# Fitting a nanobody to the helices and loops of a DsbA protein

The surface this nanobody covers, on a DsbA family protein from Streptomyces nitrosporeus, is a patchwork of helices and loops. It offers exposed backbone, a nonpolar patch and several charged side chains.

Target sequence: MSDSTSAAPVVLDAWFDLECPDCHQALTDVHALRARYGDRLEIRLRHFPLEKHKHAYAAAQAAEEAVAQGLGWPYAEAVLARTAGLARGGEPVLLEVARRLGLDAEEFDTALIDGRHLLIVDADQAEGKAIGVTGTPTYVIGDQRLDGGKSQEGLRARIEEIADRLLADRD

Starting nanobody: EVQLVESGGGLVQPGGSLRLSCVGSGRDLSKYSMGWYRQAPGQEPEFLARIGLKGKTNYADSVKGRFTISRDLAKSTVYLQMDYLKPEDTAVYYCNAIDARFSEEAWGQGTQVTVSS

The predicted pose of the binder on its target:
């Protein structure tokens, strides 16, 4: 069991669009990385809603409300399991996911209306653009940007190589 | 992986009370978002109550005011106090644990609650 108070984890930023089927596919790698590294690797959800996806921006805001309620990744993963449904059904799908996880769905609806998470999503999107993110999923670890928008083949192995090096350097 | 065991179910008359317990196999439950769900035959599981890592609770509208979730971290136990039970509360009740860092869920095997006059 790692001692999280002794050393900061290596950070993997995962630039995702929650309406993107490729980001749903990417969860296989995310789960494998969690299993391998545990607390030594922190996988952060970074928002990069693509303009072609009508409901991705709302989904990103909803995921931040789920973060506020303590279930950020479980919510994001549940939404990603429904990208076709989200594309057809819109924001009602976001509320249904919240209800099924036992989150406060009335607060979700309010958050989407009052825009309380807009700044977080906008800041993520602006940062993604500034560092060269153009598609999703895109990973950033250390000083490396790894583009999975066209193909995810070999990405997990590359992430593991970089993570192992960064962890060894900190020892 | 946390293993969950529910108990406290049984047969009760309408208007009665039951207290369900969920024991988490000696694990530190402060790291989990804990919830209760129920499932009647042929139905999807219905969310009832959740208690987060810092103790904040949330309830489904169908049970607000009648059900109370609580926990005793020293005993690795989560409770569901159920008051004013109705025949429509008849179901198998399941305990659920979510580790948000890993998106991992654990479920108990369930305990039957039957409300019958």

Residues are numbered sequentially along each chain, not by an antibody scheme. All structures and binding outcomes here are computed, and none is measured.

The binder's framework and CDR2 meet target residues Arg100 to Asp104. Its CDR3 lies across the target's Leu71 and Pro74 and reaches Arg34, Gly38, Asp39 and Glu77. Each variant is built on, and compared with, the baseline, meaning the best design so far.

## CDR2 and CDR3 around the target's Leu71

Should lysine be put in place of the binder's Arg50, predicted recognition of the target will deteriorate sharply. In CDR2, Arg50 hydrogen-bonds to the backbone of target Leu101, while the lysine variant has no reliable pose. Lysine keeps the charge, so arginine's reach and flat, hydrogen-donating tip probably matter.

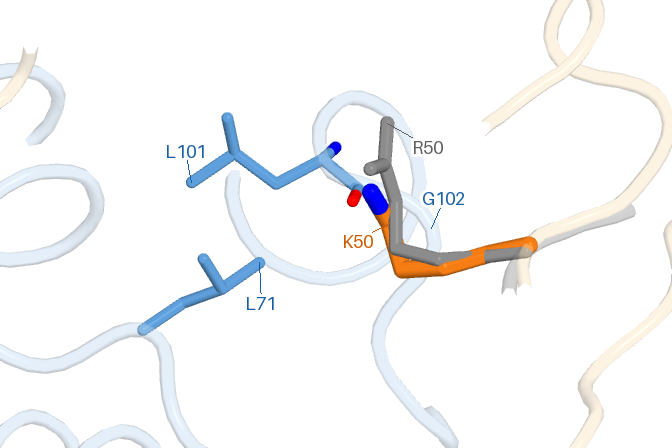
Lysine in place of Arg50 near target Leu71, Leu101 and Gly102, with the old side chain gray, the new one orange and target residues blue. In every panel, a dashed line is a polar contact in that particular model; the text goes by what most predictions agree on, which may be fewer bonds.

The computed outcome of proline in place of Ile98, in CDR3, is a greatly destabilized complex. Isoleucine rests against target Leu71 and Pro74, a natural match of nonpolar surfaces. With proline the binding position is uncertain, and its ring may both cover less of the patch and constrain the loop.

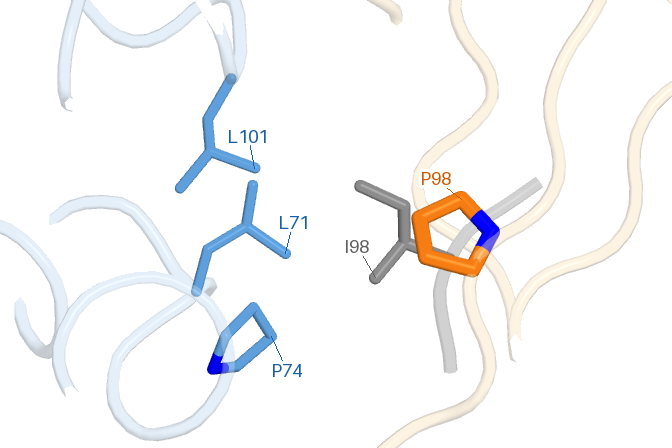
Proline in place of Ile98, laid onto the earlier pose beside target Leu71, Pro74 and Leu101.

The verdict on phenylalanine in place of Ala100 plus lysine in place of Phe102 is much weaker predicted binding. In the baseline, Ala100 sits on target Leu71 and Pro74, while Phe102 lies against Arg34 and Gly38 and hydrogen-bonds to Arg34 through its backbone. No dependable pose emerges. Crowding at 100 or a positive charge beside Arg34 could be responsible.

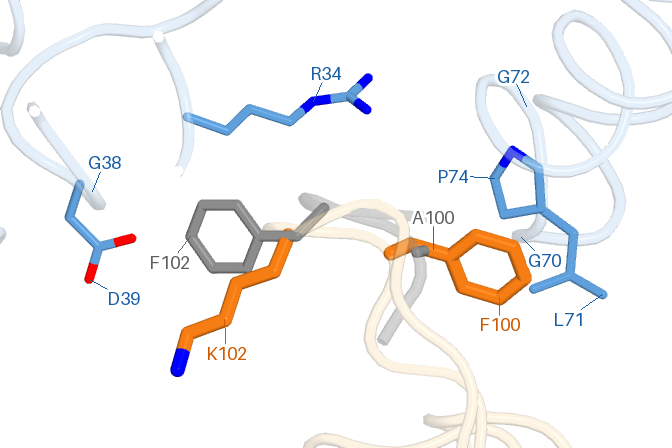
Phenylalanine at 100 and lysine at 102, laid onto the earlier pose near target Arg34, Gly38, Leu71 and Pro74.

## The target's backbone from Leu101 to Leu103

Tyrosine in place of the binder's Asn58 renders it far less sticky toward the target in the model. This CDR2 asparagine hydrogen-bonds to the backbone of target Gly102 and Leu103 and leans on Asp104. The variant cannot be placed confidently, perhaps because a long aromatic side chain cannot copy a compact amide's bonds.

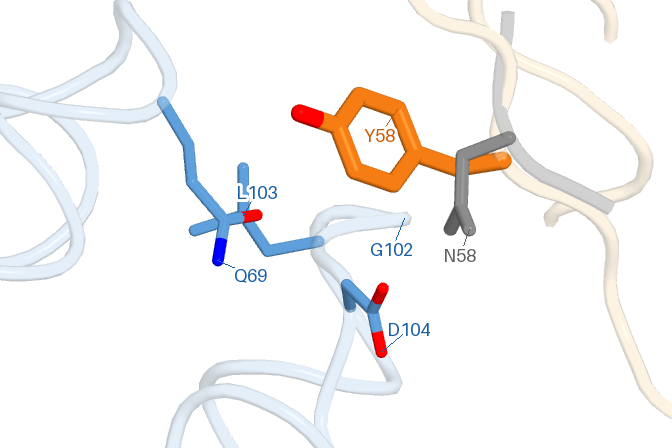
Tyrosine in place of Asn58, with target Gln69, Gly102, Leu103 and Asp104.

The variant with tyrosine in place of Arg50 looks like a much worse binder than the baseline, by prediction. Again there is no trustworthy pose. A stiff ring seems a poor substitute for arginine's reach to the backbone of target Leu101.

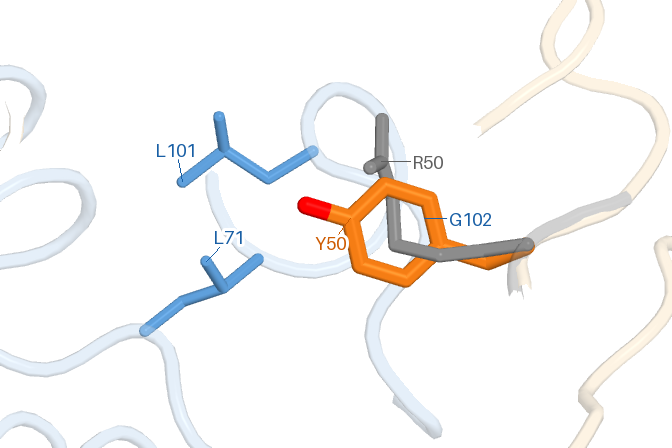
Tyrosine in place of Arg50, laid onto the earlier pose near target Leu71, Leu101 and Gly102.

Should tyrosine in place of Asn58 be combined with tryptophan in place of Glu105, modelled recognition will deteriorate severely. Glu105, in CDR3, only grazes target Leu101 in the baseline, and the variant's pose is unresolved. Tyr58 causes a large predicted loss by itself, so this says little about tryptophan.

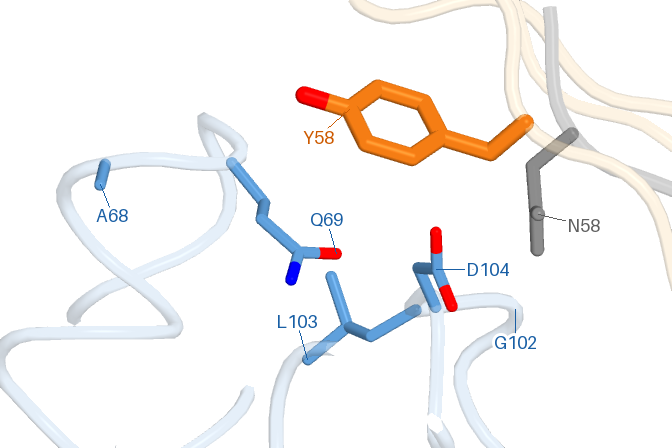
Tyrosine in place of Asn58 in the double variant, near target Gln69, Gly102, Leu103 and Asp104.

## CDR3 between Asp39 and Glu77 of the target

The predicted outcome of valine in place of the binder's Arg101 is a more stable complex. Arginine's salt bridge to target Asp39 gives way to a hydrogen bond from the valine's backbone to Arg34, and binder Ala100 eases off Pro74. An exposed salt bridge can be worth little, and valine may favor a better loop shape. This variant becomes the baseline.

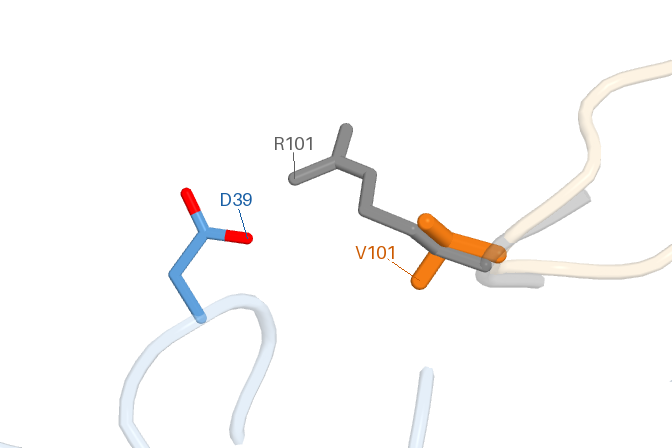
Valine in place of Arg101, with target Asp39.

The verdict on glycine in place of Ser33 together with aspartate in place of Ser103 is greatly reduced predicted binding. The binder's Ser33, in CDR1, lies against target Leu71, while Ser103 touches Pro74 and hydrogen-bonds to Glu77. The variant has no convincing pose. Aspartate could repel Glu77, but losing the side chain at 33 may also hurt.

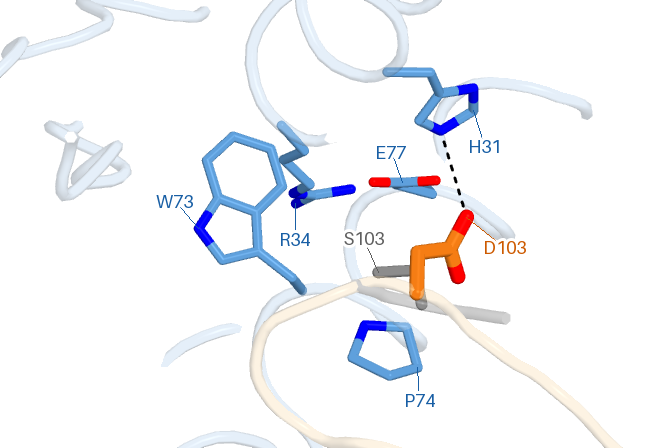
Aspartate in place of Ser103, near target Arg34, Trp73, Pro74 and Glu77.

Lysine in place of Arg50, paired with tyrosine in place of Phe102, renders the binder less sticky in the model. Lys50 touches target Leu71 and Gly102 but lacks the bond to Leu101. Tyr102 keeps phenylalanine's contacts and adds hydrogen bonds to the side chain and backbone of target Asp39. Given its earlier result, lysine is the likelier liability.

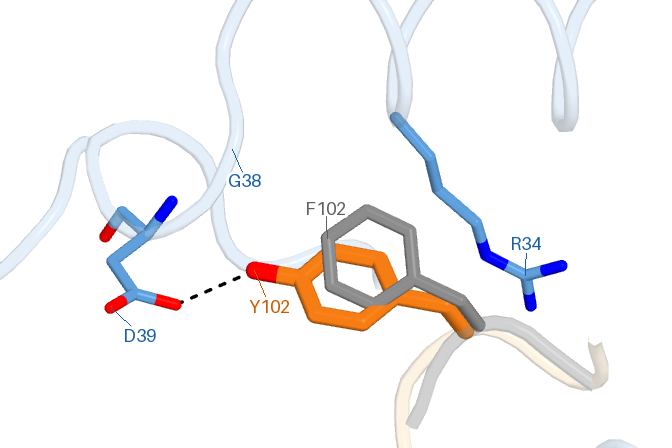
Tyrosine in place of Phe102, with target Arg34, Gly38 and Asp39.

The variant with tyrosine in place of Asp99 looks, computationally, like a far worse binder than the baseline. Aspartate just brushes target Pro74, and tyrosine brushes Pro74 and Asp39. Nearby, binder Phe102 loses its backbone bond to Arg34 and its contact with Gly38, while Ser103 touches Glu77 without bonding to it. Asp99 may therefore help shape CDR3.

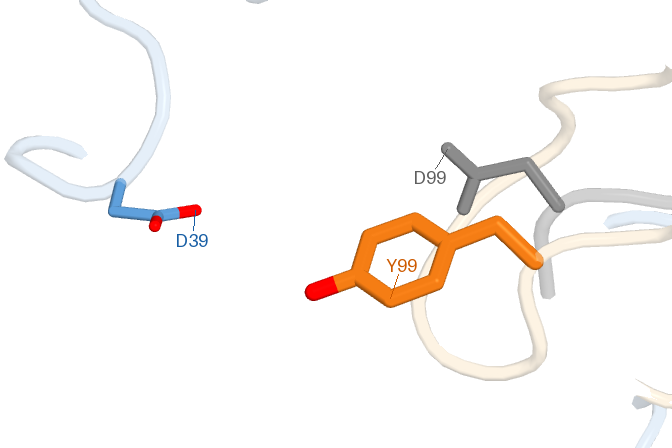
Tyrosine in place of Asp99, with target Asp39.

Should proline go in place of Ala100 and tyrosine in place of Phe102, predicted recognition will improve. Like alanine, proline only skims target Gly70, Leu71, Trp73 and Pro74, though it may stiffen the loop. Tyrosine keeps the ring's contacts and adds hydrogen bonds to Asp39 and the backbone of Gly38 and Asp39. This comparison cannot divide the credit, and both mutations enter the baseline.

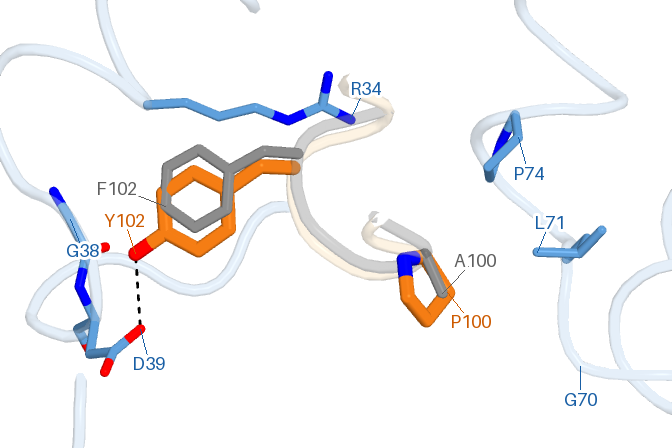
Proline at 100 and tyrosine at 102, near target Arg34, Gly38, Asp39, Leu71 and Pro74.

The modelled outcome of phenylalanine in place of Tyr102 plus glycine in place of Ser103 is a strongly destabilized complex. Phe102 keeps only its packing against target Arg34. Gly103 makes no lasting contact, whereas serine meets Pro74 and Glu77. Glycine's flexibility may loosen this whole stretch.

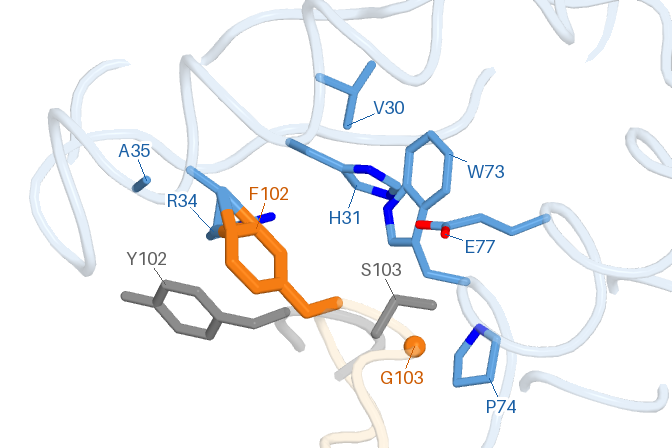
Phenylalanine at 102 and glycine at 103, near target Arg34, Trp73, Pro74 and Glu77.

The verdict on isoleucine in place of Val101 with glycine in place of Glu105 is a steep fall in predicted binding. Valine now merely grazes target Arg34, and isoleucine grazes Arg34 and Trp73. Glycine gives up glutamate's faint touch on target Leu101. Such small contact changes do not explain the result.

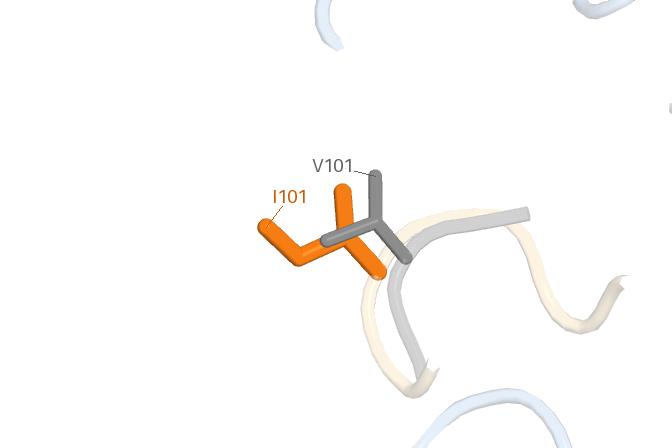
Isoleucine in place of Val101, with no target residue close enough to be drawn.

## CDR2 and the CDR3 tip

Phenylalanine in place of Gly52, with alanine in place of Ser103, renders the binder stickier by prediction. In CDR2, Gly52 has no steady contact, whereas Phe52 settles against target Gln69, Leu71 and Leu103, although binder Arg50 stops touching Gly102. Ala103 trades serine's hydrogen bond for packing across target Trp73, Pro74 and Glu77. Either may help by burying nonpolar surface, and the pair joins the baseline.

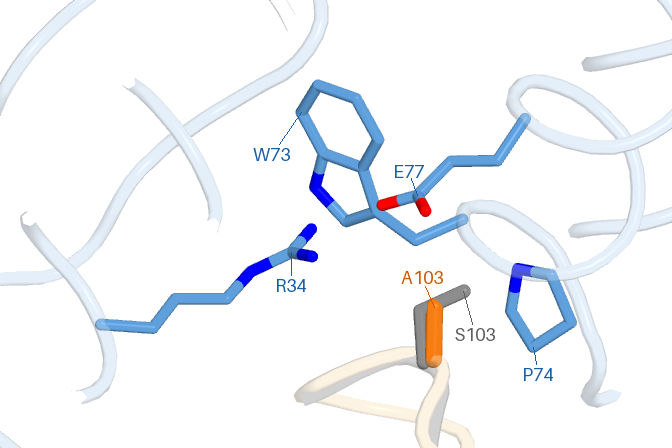
Alanine in place of Ser103, with target Arg34, Trp73, Pro74 and Glu77.

The variant with histidine in place of Arg50 and phenylalanine in place of Tyr102 looks like a worse binder than the baseline in the model. His50 touches target Gly102 but misses the bond to Leu101. Phe102 keeps its hold on Arg34 but loses Gly38 and Asp39. A new backbone bond from binder Val101 to Arg34, and a salt bridge from binder Glu105 to target Arg100, apparently fail to compensate.

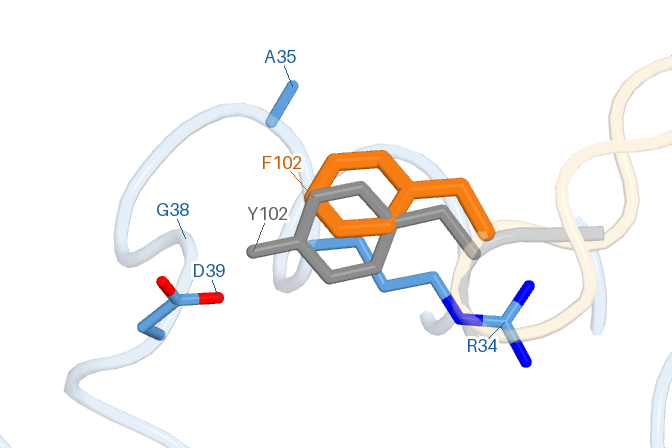
Phenylalanine in place of Tyr102 in the double variant, near target Arg34, Gly38 and Asp39.

Should phenylalanine alone be put in place of Tyr102, predicted recognition will continue essentially unaltered. The bonds to target Asp39 vanish, but the ring stays against Arg34 and Gly38 and the backbone bond holds. The hydroxyl thus seems dispensable, which casts suspicion on His50 and Gly103 in the earlier pairs and hints that Pro100 contributes to the earlier gain. The baseline keeps tyrosine.

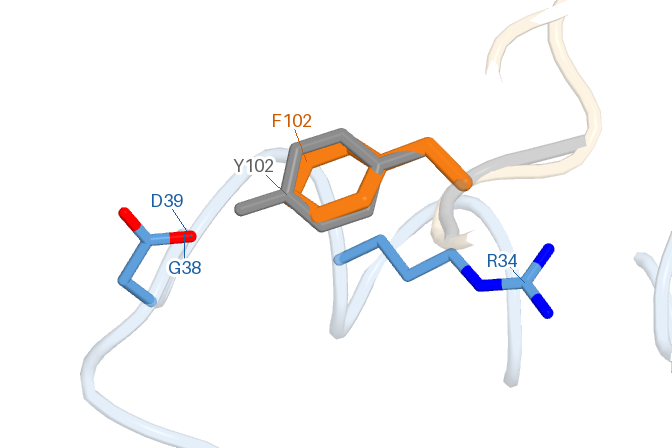
Phenylalanine in place of Tyr102 as a single mutation, with target Arg34, Gly38 and Asp39.

The computed outcome of tyrosine in place of Asp99 plus asparagine in place of Pro100 is a far less stable complex. Tyr99, like aspartate, hardly touches target Pro74. Asn100 sits closer than proline to Leu71 and Pro74 and bonds to the backbone of Gly72. Binder Val101 and Tyr102 gain hydrogen bonds to Arg34, but Tyr102 lets go of Gly38 and Asp39. As before, a variant carrying Tyr99 appears to disturb the loop.

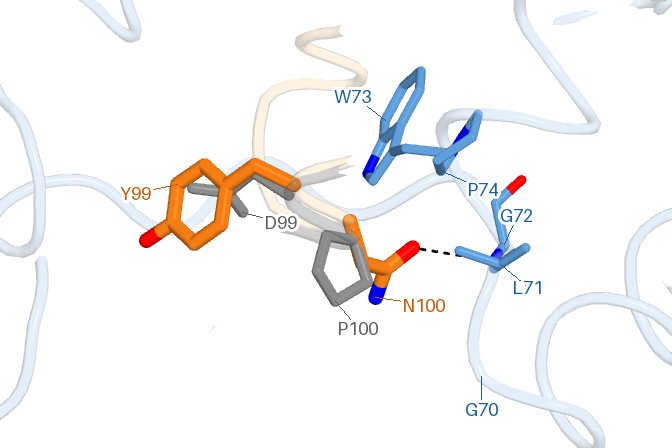
Tyrosine at 99 and asparagine at 100, near target Leu71, Gly72, Trp73 and Pro74.

## The whole interface

The best design carries Phe52, Pro100, Val101, Tyr102 and Ala103. It has a confidently modelled interface and is predicted to bind far better than the starting nanobody.

Final nanobody: EVQLVESGGGLVQPGGSLRLSCVGSGRDLSKYSMGWYRQAPGQEPEFLARIFLKGKTNYADSVKGRFTISRDLAKSTVYLQMDYLKPEDTAVYYCNAIDPVYAEEAWGQGTQVTVSS

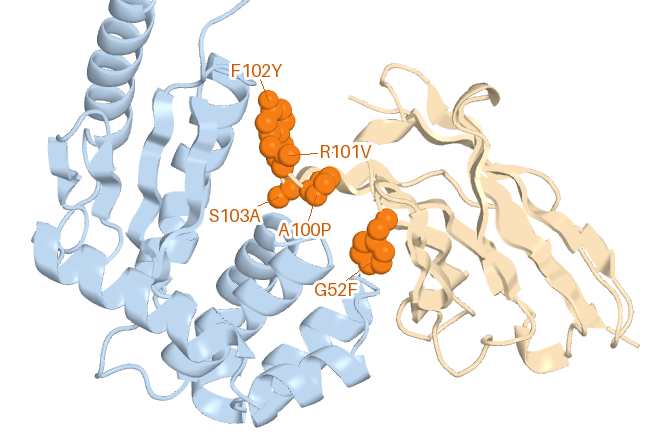
The final complex, with the target pale blue, the binder pale orange and side chains that differ from the start as orange spheres.

Along the target's exposed backbone, the predictions favor precise polar partners: arginine at binder position 50 for Leu101, and asparagine at 58 for Gly102 and Leu103. The framework's Tyr37 bonds to the backbone of target Arg100 and Phe47 rests on Gly102, though neither is varied here.

Around the target's Leu71 and Pro74, they favor nonpolar cover from the binder's Ile98 and from Phe52 and Ala103, which arrive as a pair. Position 102 suits an aromatic ring against target Arg34 and Gly38, with the hydroxyl optional. Asp99, Pro100 and Val101 are favored despite little direct contact, perhaps for shaping CDR3.

The predictions argue against lysine, tyrosine or histidine at 50, tyrosine at 58 or 99, and proline at 98. Aspartate at 103 and glycine at 103 or 105 are also suspect, although they appear only in pairs.